# Designing a minibinder against an actinomycete anti-sigma factor

The target is an anti-sigma factor from Actinomycetes, possibly a single domain of it.

Target sequence: MASIGATSGPSASEEASKADVELRVPADRAYASVLRTTTAGLAARLDFPIDDIEDLRIAVGEACAMVLGEAVAGTDLVCRFYQQPGELTVSVTGTVDGAIEPDEDSFAWQVLTTLATSARADSSDSTFTVSLSMASSVGGP

Starting minibinder sequence: GRIIIDYAAPDEDGDINVRINGEDYVLRPSRENGRPRVELRFGDESLVFDETSVTPELLQERGLDDPMFYIVLFVLYILPEMN

The predicted pose of the binder on its target:
Amino acid sequence: MASIGATSGPSASEEASKADVELRVPADRAYASVLRTTTAGLAARLDFPIDDIEDLRIAVGEACAMVLGEAVAGTDLVCRFYQQPGELTVSVTGTVDGAIEPDEDSFAWQVLTTLATSARADSSDSTFTVSLSMASSVGGP
Amino acid sequence: GRIIIDYAAPDEDGDINVRINGEDYVLRPSRENGRPRVELRFGDESLVFDETSVTPELLQERGLDDPMFYIVLFVLYILPEMN
Repeated sequence: MASIGATSGPSASEEASKADVELRVPADRAYASVLRTTTAGLAARLDFPIDDIEDLRIAVGEACAMVLGEAVAGTDLVCRFYQQPGELTVSVTGTVDGAIEPDEDSFAWQVLTTLATSARADSSDSTFTVSLSMASSVGGP
Repeated sequence: GRIIIDYAAPDEDGDINVRINGEDYVLRPSRENGRPRVELRFGDESLVFDETSVTPELLQERGLDDPMFYIVLFVLYILPEMN
């Protein structure tokens, strides 16, 4: 049964156009440090406290590992960063062959949801995305 | 002001190609007298980063919409971990 209405929401292109930073790397464990360090650099430049930066860095690492475990060899990871007042959202998207059912009981997911303010995982027939948000512990009105 | 960054795997010469907002940046890591050195090529220009010329202060001077923020971040913190 074809998925009808799956395209009724915002397109992937529209969501990508709202990202402040979009980072594309080969889907390879060697490039996980690019994601982690870019995340830390952005958070530091946005004046997040050091402990929040470390938590965010770890959470992004877990998100990256989850996506890499499913990604098709020879494709790219796309990492998108969304800046809001006192909050940074990071999504990691990989190309997959068939929809992925996220394992919400996994150790990686438990670490991610413990460290991040919020997290979610989404899959289409061709993409698997793990997203997380970190609200700064010193921010607020 | 979006920033789009595309990292390619190192080429046959060991060069790291980064494309930021359609502009190509080529990083060539090397050693000079045993010390790490990175040559950056952008267009017809060439710059050399070494332990005296690339510092965290360069990041503080740059906005998040400046491609050089991401190049300096890479040279300072990412490249040493990859080697």

Every structure and outcome here is a computational prediction, and none comes from an assay.

Design 1. The changes are p.Leu59Lys + p.Leu64Met + p.Leu73Phe. Binder Leu59 grazes target Arg45, Leu64 rests against target Leu42, Arg45 and Leu46, and Leu73 covers target Thr37 and Gly41. The predicted outcome is a large loss of affinity against the incumbent (the best design so far, here the starting one). The binder shifts, and none of the new residues holds a steady contact. The replacements may fit the target helix poorly.

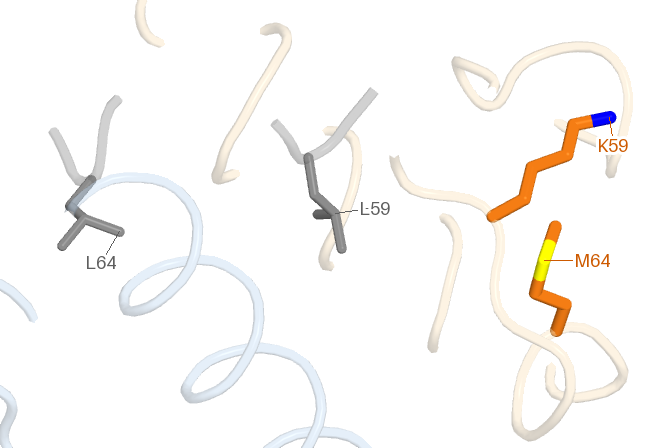
Binder p.Leu64Met + p.Leu59Lys, with the old binder laid onto the new pose and no target residue in range; close-ups show old side chains gray, new ones orange and target residues blue. The close-ups each come from a single predicted structure, whose polar contacts are dashed; only those that persist from model to model count as bonds in the text.

Design 2. Consider p.Tyr7Glu + p.Gln60Phe + p.Phe69Tyr + p.Tyr70Phe. Binder Tyr7 pairs its backbone with target Arg24 and touches Leu23, Val25 and Val34. Binder Gln60 and Phe69 meet target Arg45, the former only lightly, and Tyr70 meets target Val21 and Leu42. Predicted binding worsens sharply, and no reliable pose emerges. Placing glutamate among nonpolar side chains is a plausible cause, though not an isolated one.

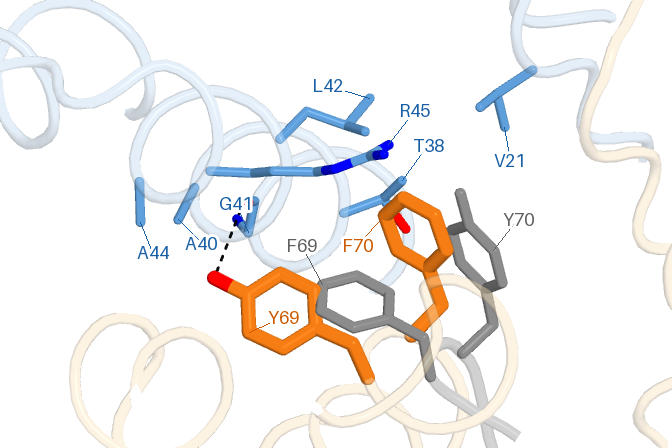
Binder p.Tyr70Phe + p.Phe69Tyr, with target residues including Val21, Leu42 and Arg45.

Design 3. Next is p.Asp6Gln + p.Ser53Thr + p.Arg62Met + p.Tyr77Glu. Binder Asp6 lies against target Arg24, Ser53 has no steady contact, the Arg62 backbone hydrogen-bonds to target Arg45, and Tyr77 leans on target Thr37. Predicted affinity improves, and this becomes the incumbent. Gln6 and Met62 keep their predecessors' contacts. Glu77 hydrogen-bonds to target Ser33 and Thr37, while binder Phe74 replaces Ile78 against target Val34. A carboxylate suits those two hydroxyls, but the four changes share the credit.

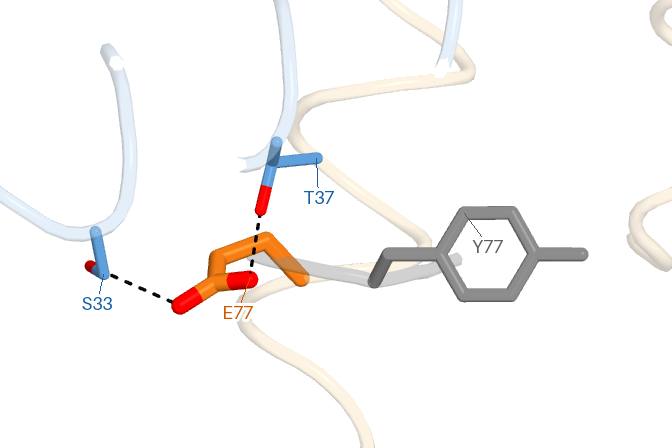
Binder p.Tyr77Glu with target Ser33 and Thr37.

Design 4. In p.Ile4Leu + p.Ile5Leu + p.Leu59Phe, the original Ile4 and Leu59 only brush target Glu22 and Arg45, respectively. Binder Ile5 pairs its backbone with target Glu22 and Arg24 and sits against Leu23. Modelled binding deteriorates. The pairing survives and Leu4 and Phe59 make firmer contacts, but binder Tyr7 loses target Val34, and Leu64 loses target Leu42 and Leu46. Those nonpolar losses may outweigh the gains.

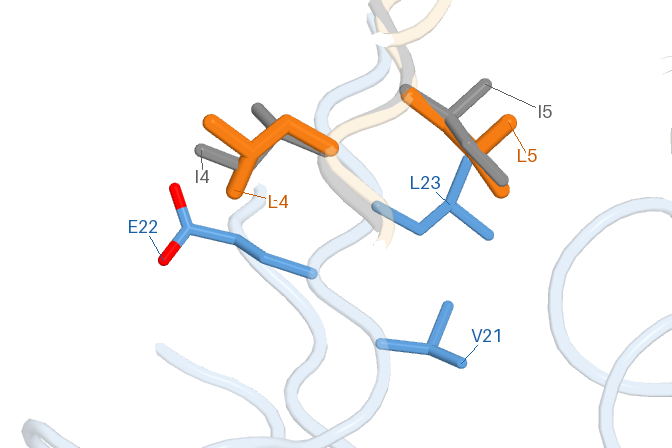
Binder p.Ile5Leu + p.Ile4Leu with target Val21, Glu22 and Leu23.

Design 5. The changes are p.Ile3Trp + p.Ile4Lys + p.Pro10Ile. Binder Ile3 pairs with the backbone of target Asp20 and Glu22 and touches Val21; Ile4 and Pro10 skim target Glu22 and Tyr31. The prediction is a loss of affinity. These contacts persist, but binder Leu64 and Tyr70 both leave target Leu42. Bulky tryptophan may disturb the neighboring packing.

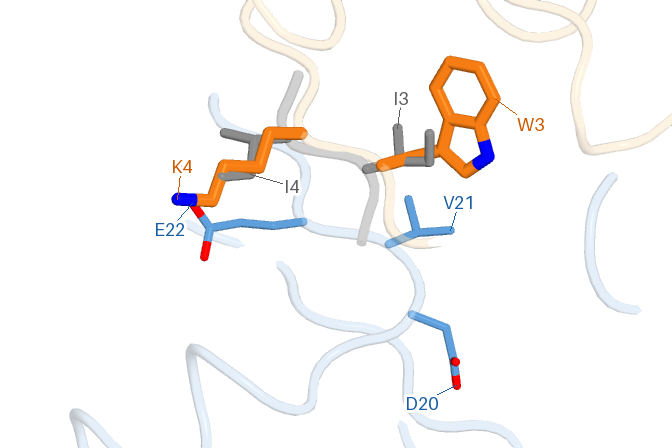
Binder p.Ile3Trp + p.Ile4Lys with target Asp20, Val21 and Glu22.

Design 6. Consider p.Ile5Val + p.Leu59Asn + p.Phe69Ile. Binder Ile5 contacts target Leu23, Leu59 grazes target Arg45, and Phe69 lies across target Gly41 and Arg45. Predicted binding becomes much worse. Val5 retains its contacts, but Asn59 and Ile69 have no steady ones and the pose shifts. A flat ring probably covers the surface at glycine better than a branched side chain.

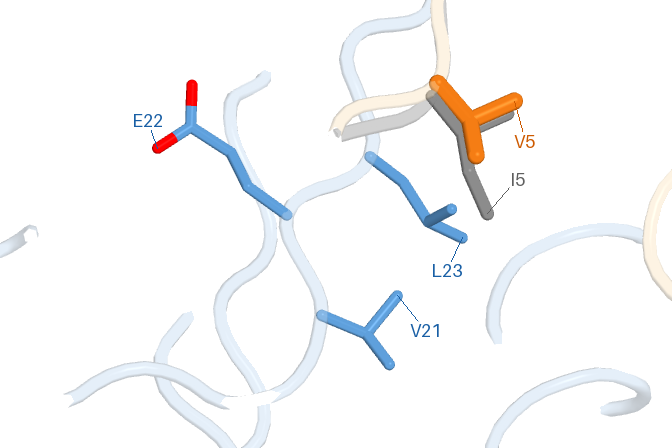
Binder p.Ile5Val with target Val21, Glu22 and Leu23.

Design 7. The single change p.Ile5Arg replaces the binder residue that pairs with target Glu22 and Arg24 and rests on Leu23. Predicted affinity falls far below the incumbent's. The binder adopts a different pose, with Arg5 merely brushing target Thr37. A long, charged side chain apparently cannot occupy this nonpolar site.

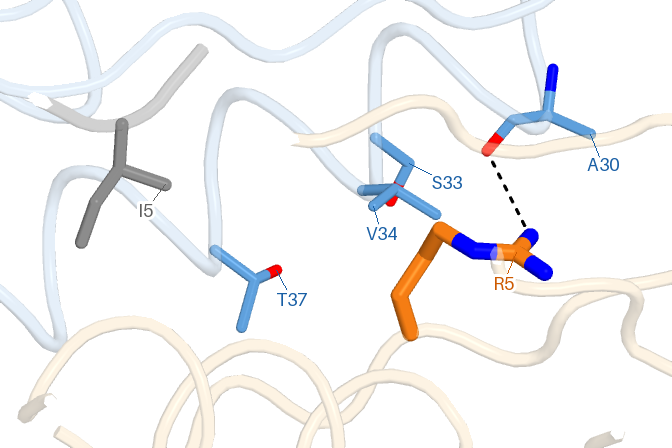
Binder p.Ile5Arg near target Ser33, Val34 and Thr37, with the old binder laid onto the new pose.

Design 8. With p.Ile3Lys, the binder residue replaced is the one against target Val21. Modelled binding deteriorates greatly. Lys3 keeps the backbone pairing but loses Val21, and in the shifted pose binder Leu64 leaves target Leu42 and Arg45. Binder Asp66 gains a salt bridge to Arg45, which evidently does not compensate. Backbone pairing alone seems insufficient without nonpolar packing.

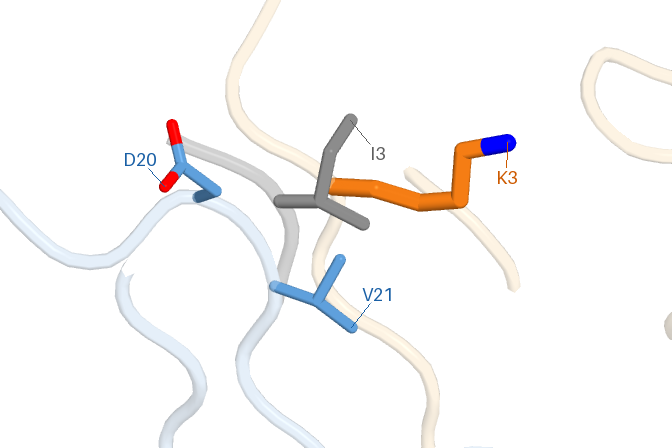
Binder p.Ile3Lys with target Asp20 and Val21.

Design 9. The changes p.Leu47Glu + p.Glu51Ser + p.Val75Ala affect a binder strand, loop and helix, at positions with no steady target contact. The predicted outcome is a gain of affinity, making this the incumbent. The new residues also stay off the target, while binder Tyr7 trades target Leu23 for Tyr31. The contacts do not explain the gain.

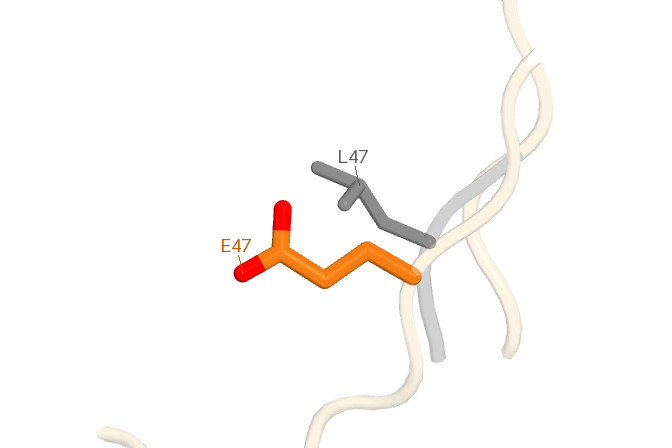
Binder p.Leu47Glu, with no target residue near enough to draw.

Design 10. Consider p.Glu77Lys, where the binder's glutamate hydrogen-bonds to target Ser33 and touches Thr37. Predicted binding stays about the same, so the incumbent stands. Lys77 touches Ser33 without the hydrogen bond, and contacts elsewhere are both gained and lost. Negative charge therefore seems dispensable here.

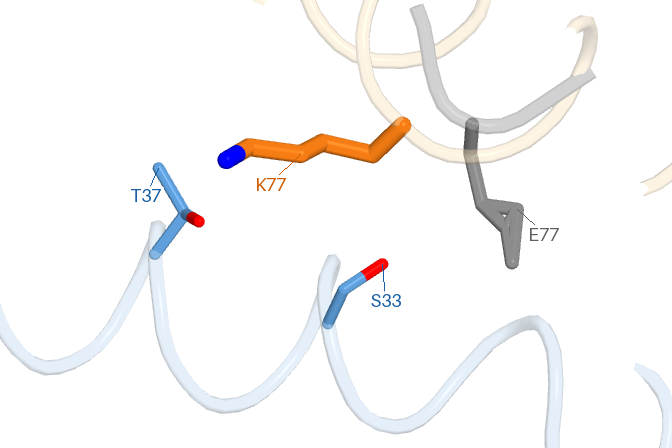
Binder p.Glu77Lys with target Ser33 and Thr37, the old binder laid onto the new pose.

Design 11. Next is p.Ile5Val + p.Pro10Glu + p.Phe69Ile. Binder Ile5 meets target Leu23, Pro10 skims target Tyr31, and Phe69 covers target Gly41 and Arg45. Predicted affinity is greatly diminished. Val5 holds its contacts, Glu10 and Ile69 have no steady ones, and the pose shifts. The resemblance to design 6 implicates the two shared changes without separating them.

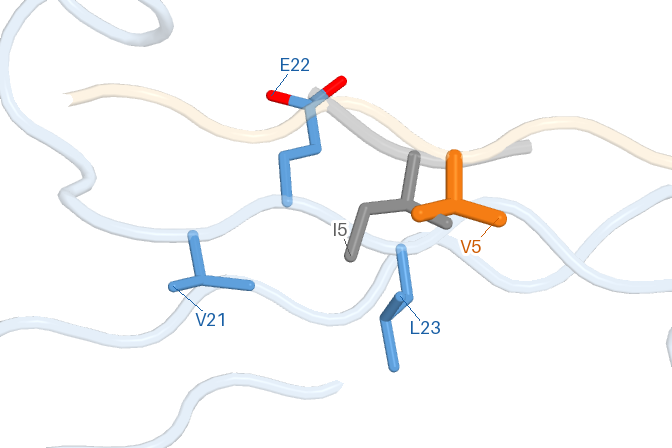
Binder p.Ile5Val beside target Val21, Glu22 and Leu23.

Design 12. In p.Ile4Val + p.Leu59Asn + p.Tyr70Phe, the first two binder positions lightly touch target Glu22 and Arg45, while Tyr70 spans target Val21 and Leu42. Modelled binding deteriorates sharply. Phe70 keeps only Val21, and binder Leu64 loses target Leu42 and Leu46. The tyrosine hydroxyl may help seat this region, though Asn59 could also be responsible.

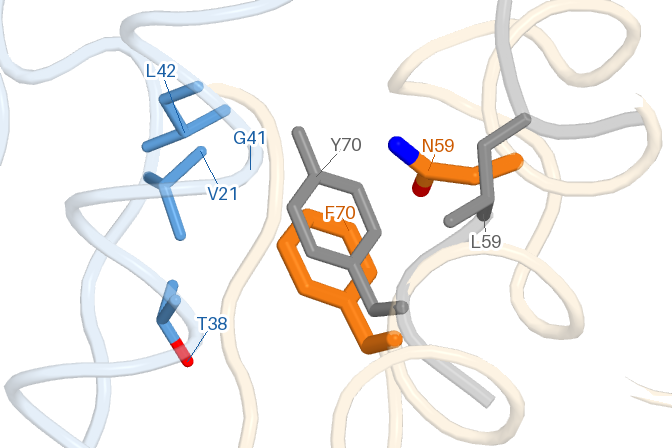
Binder p.Tyr70Phe + p.Leu59Asn with target Val21, Thr38, Gly41 and Leu42.

Design 13. The changes are p.Arg2Ser + p.Ala9Glu + p.Met62Glu + p.Leu64Asp. Binder Arg2 hydrogen-bonds to target Ala16 and forms a salt bridge with Glu22; Ala9 grazes target Pro26 and Tyr31. Binder Met62 bonds through its backbone to target Arg45, and Leu64 contacts target Leu42, Arg45 and Leu46. The prediction is a loss of affinity. Ser2 bonds to the backbone of target Ala19 and Glu9 meets Pro26, but neither Glu62 nor Asp64 engages Arg45. Losing the salt bridge and leucine packing probably contributes.

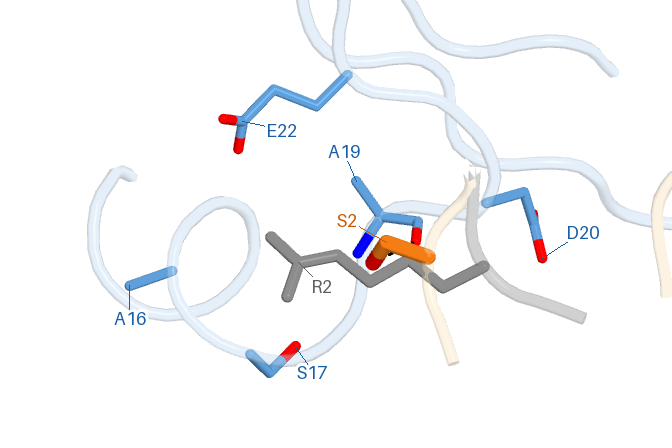
Binder p.Arg2Ser with target residues including Ala16, Ala19 and Glu22.

Design 14. Consider p.Gln6Asp, which restores the binder's starting residue where glutamine lies against target Arg24. Predicted binding is essentially unchanged, and the incumbent stays. Asp6 makes only faint contact with Arg24, suggesting that this side chain contributed little to design 3.

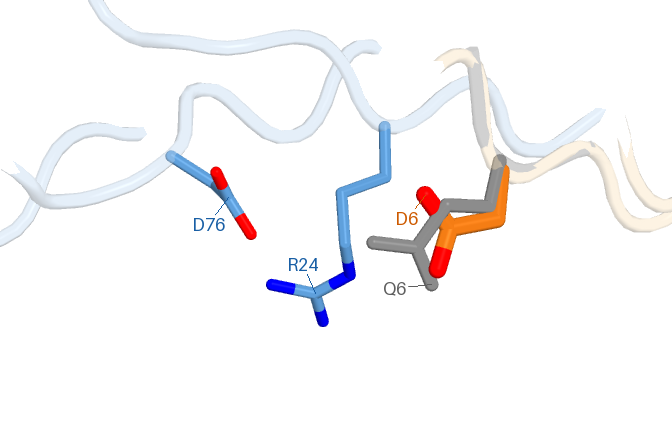
Binder p.Gln6Asp with target Arg24 and Asp76.

Design 15. Next is p.Tyr70Ala + p.Phe74His + p.Glu77Asp. Along this binder helix, Tyr70 contacts target Val21 and Leu42, Phe74 target Val34, and Glu77 target Ser33 and Thr37. Predicted affinity drops steeply. Ala70 loses contact, and His74 and Asp77 scarcely reach their partners. Smaller side chains probably leave this face underpacked.

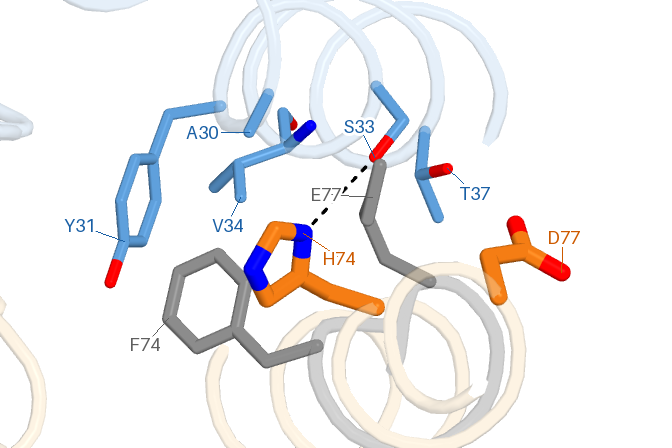
Binder p.Glu77Asp + p.Phe74His near target Ser33, Val34 and Thr37, with the old binder laid onto the new pose.

Design 16. The change p.Pro80Arg replaces a proline in the same binder helix that has no steady target contact. Modelled binding improves, giving a new incumbent. Arg80 only brushes target Ser33, but binder Glu81 now hydrogen-bonds to it. Proline lacks the backbone NH that helices use for hydrogen bonding, so removing it may regularize the helix and position Glu81.

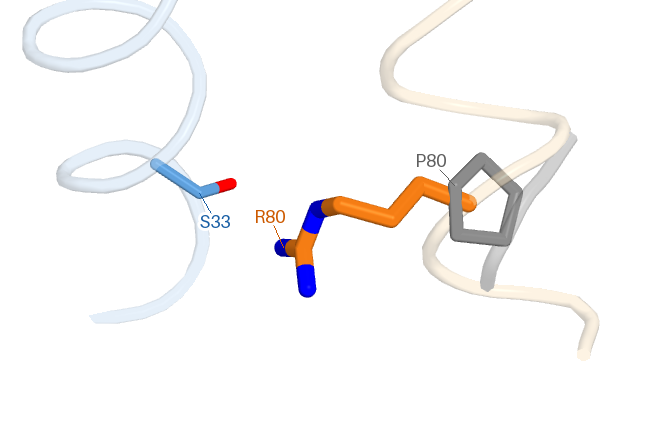
Binder p.Pro80Arg with target Ser33.

Design 16 is the best overall, with a confidently modelled interface and far better predicted binding than the start. It carries the changes from designs 3, 9 and 16.

Final sequence: GRIIIQYAAPDEDGDINVRINGEDYVLRPSRENGRPRVELRFGDESEVFDSTTVTPELLQEMGLDDPMFYIVLFALEILREMN

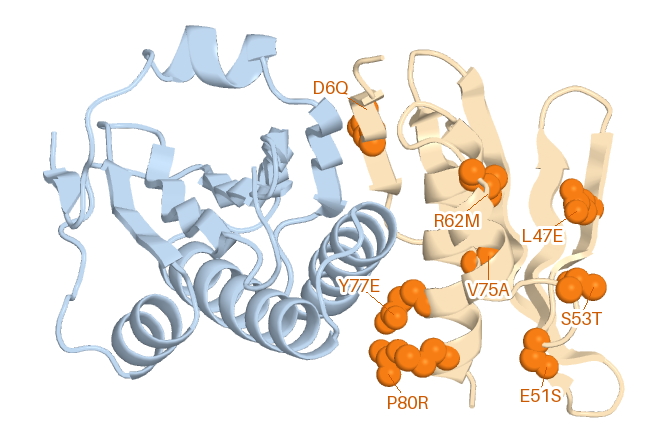
The final complex, target pale blue and binder pale orange, with side chains that differ from the start as orange spheres.

The predictions favor a binder strand that pairs with target Asp20, Glu22 and Arg24, with isoleucines at binder positions 3 and 5 against target Val21 and Leu23. Binder Tyr7 adds an aromatic ring against target Val25, Tyr31 and Val34. Across the target helix, they favor Leu64 against Leu42, Arg45 and Leu46, along with binder Phe69, Tyr70, Leu73 and Phe74, although these were only changed in combinations. Near target Ser33 and Thr37, long polar side chains fit: Glu or Lys at binder position 77, Glu at 81, and Arg rather than Pro at 80. Binder position 6 accepts Gln or Asp. The predictions argue most clearly against positive charge at binder positions 3 and 5, and more tentatively against shrinking the helix's aromatic residues or loosening the packing around target Leu42.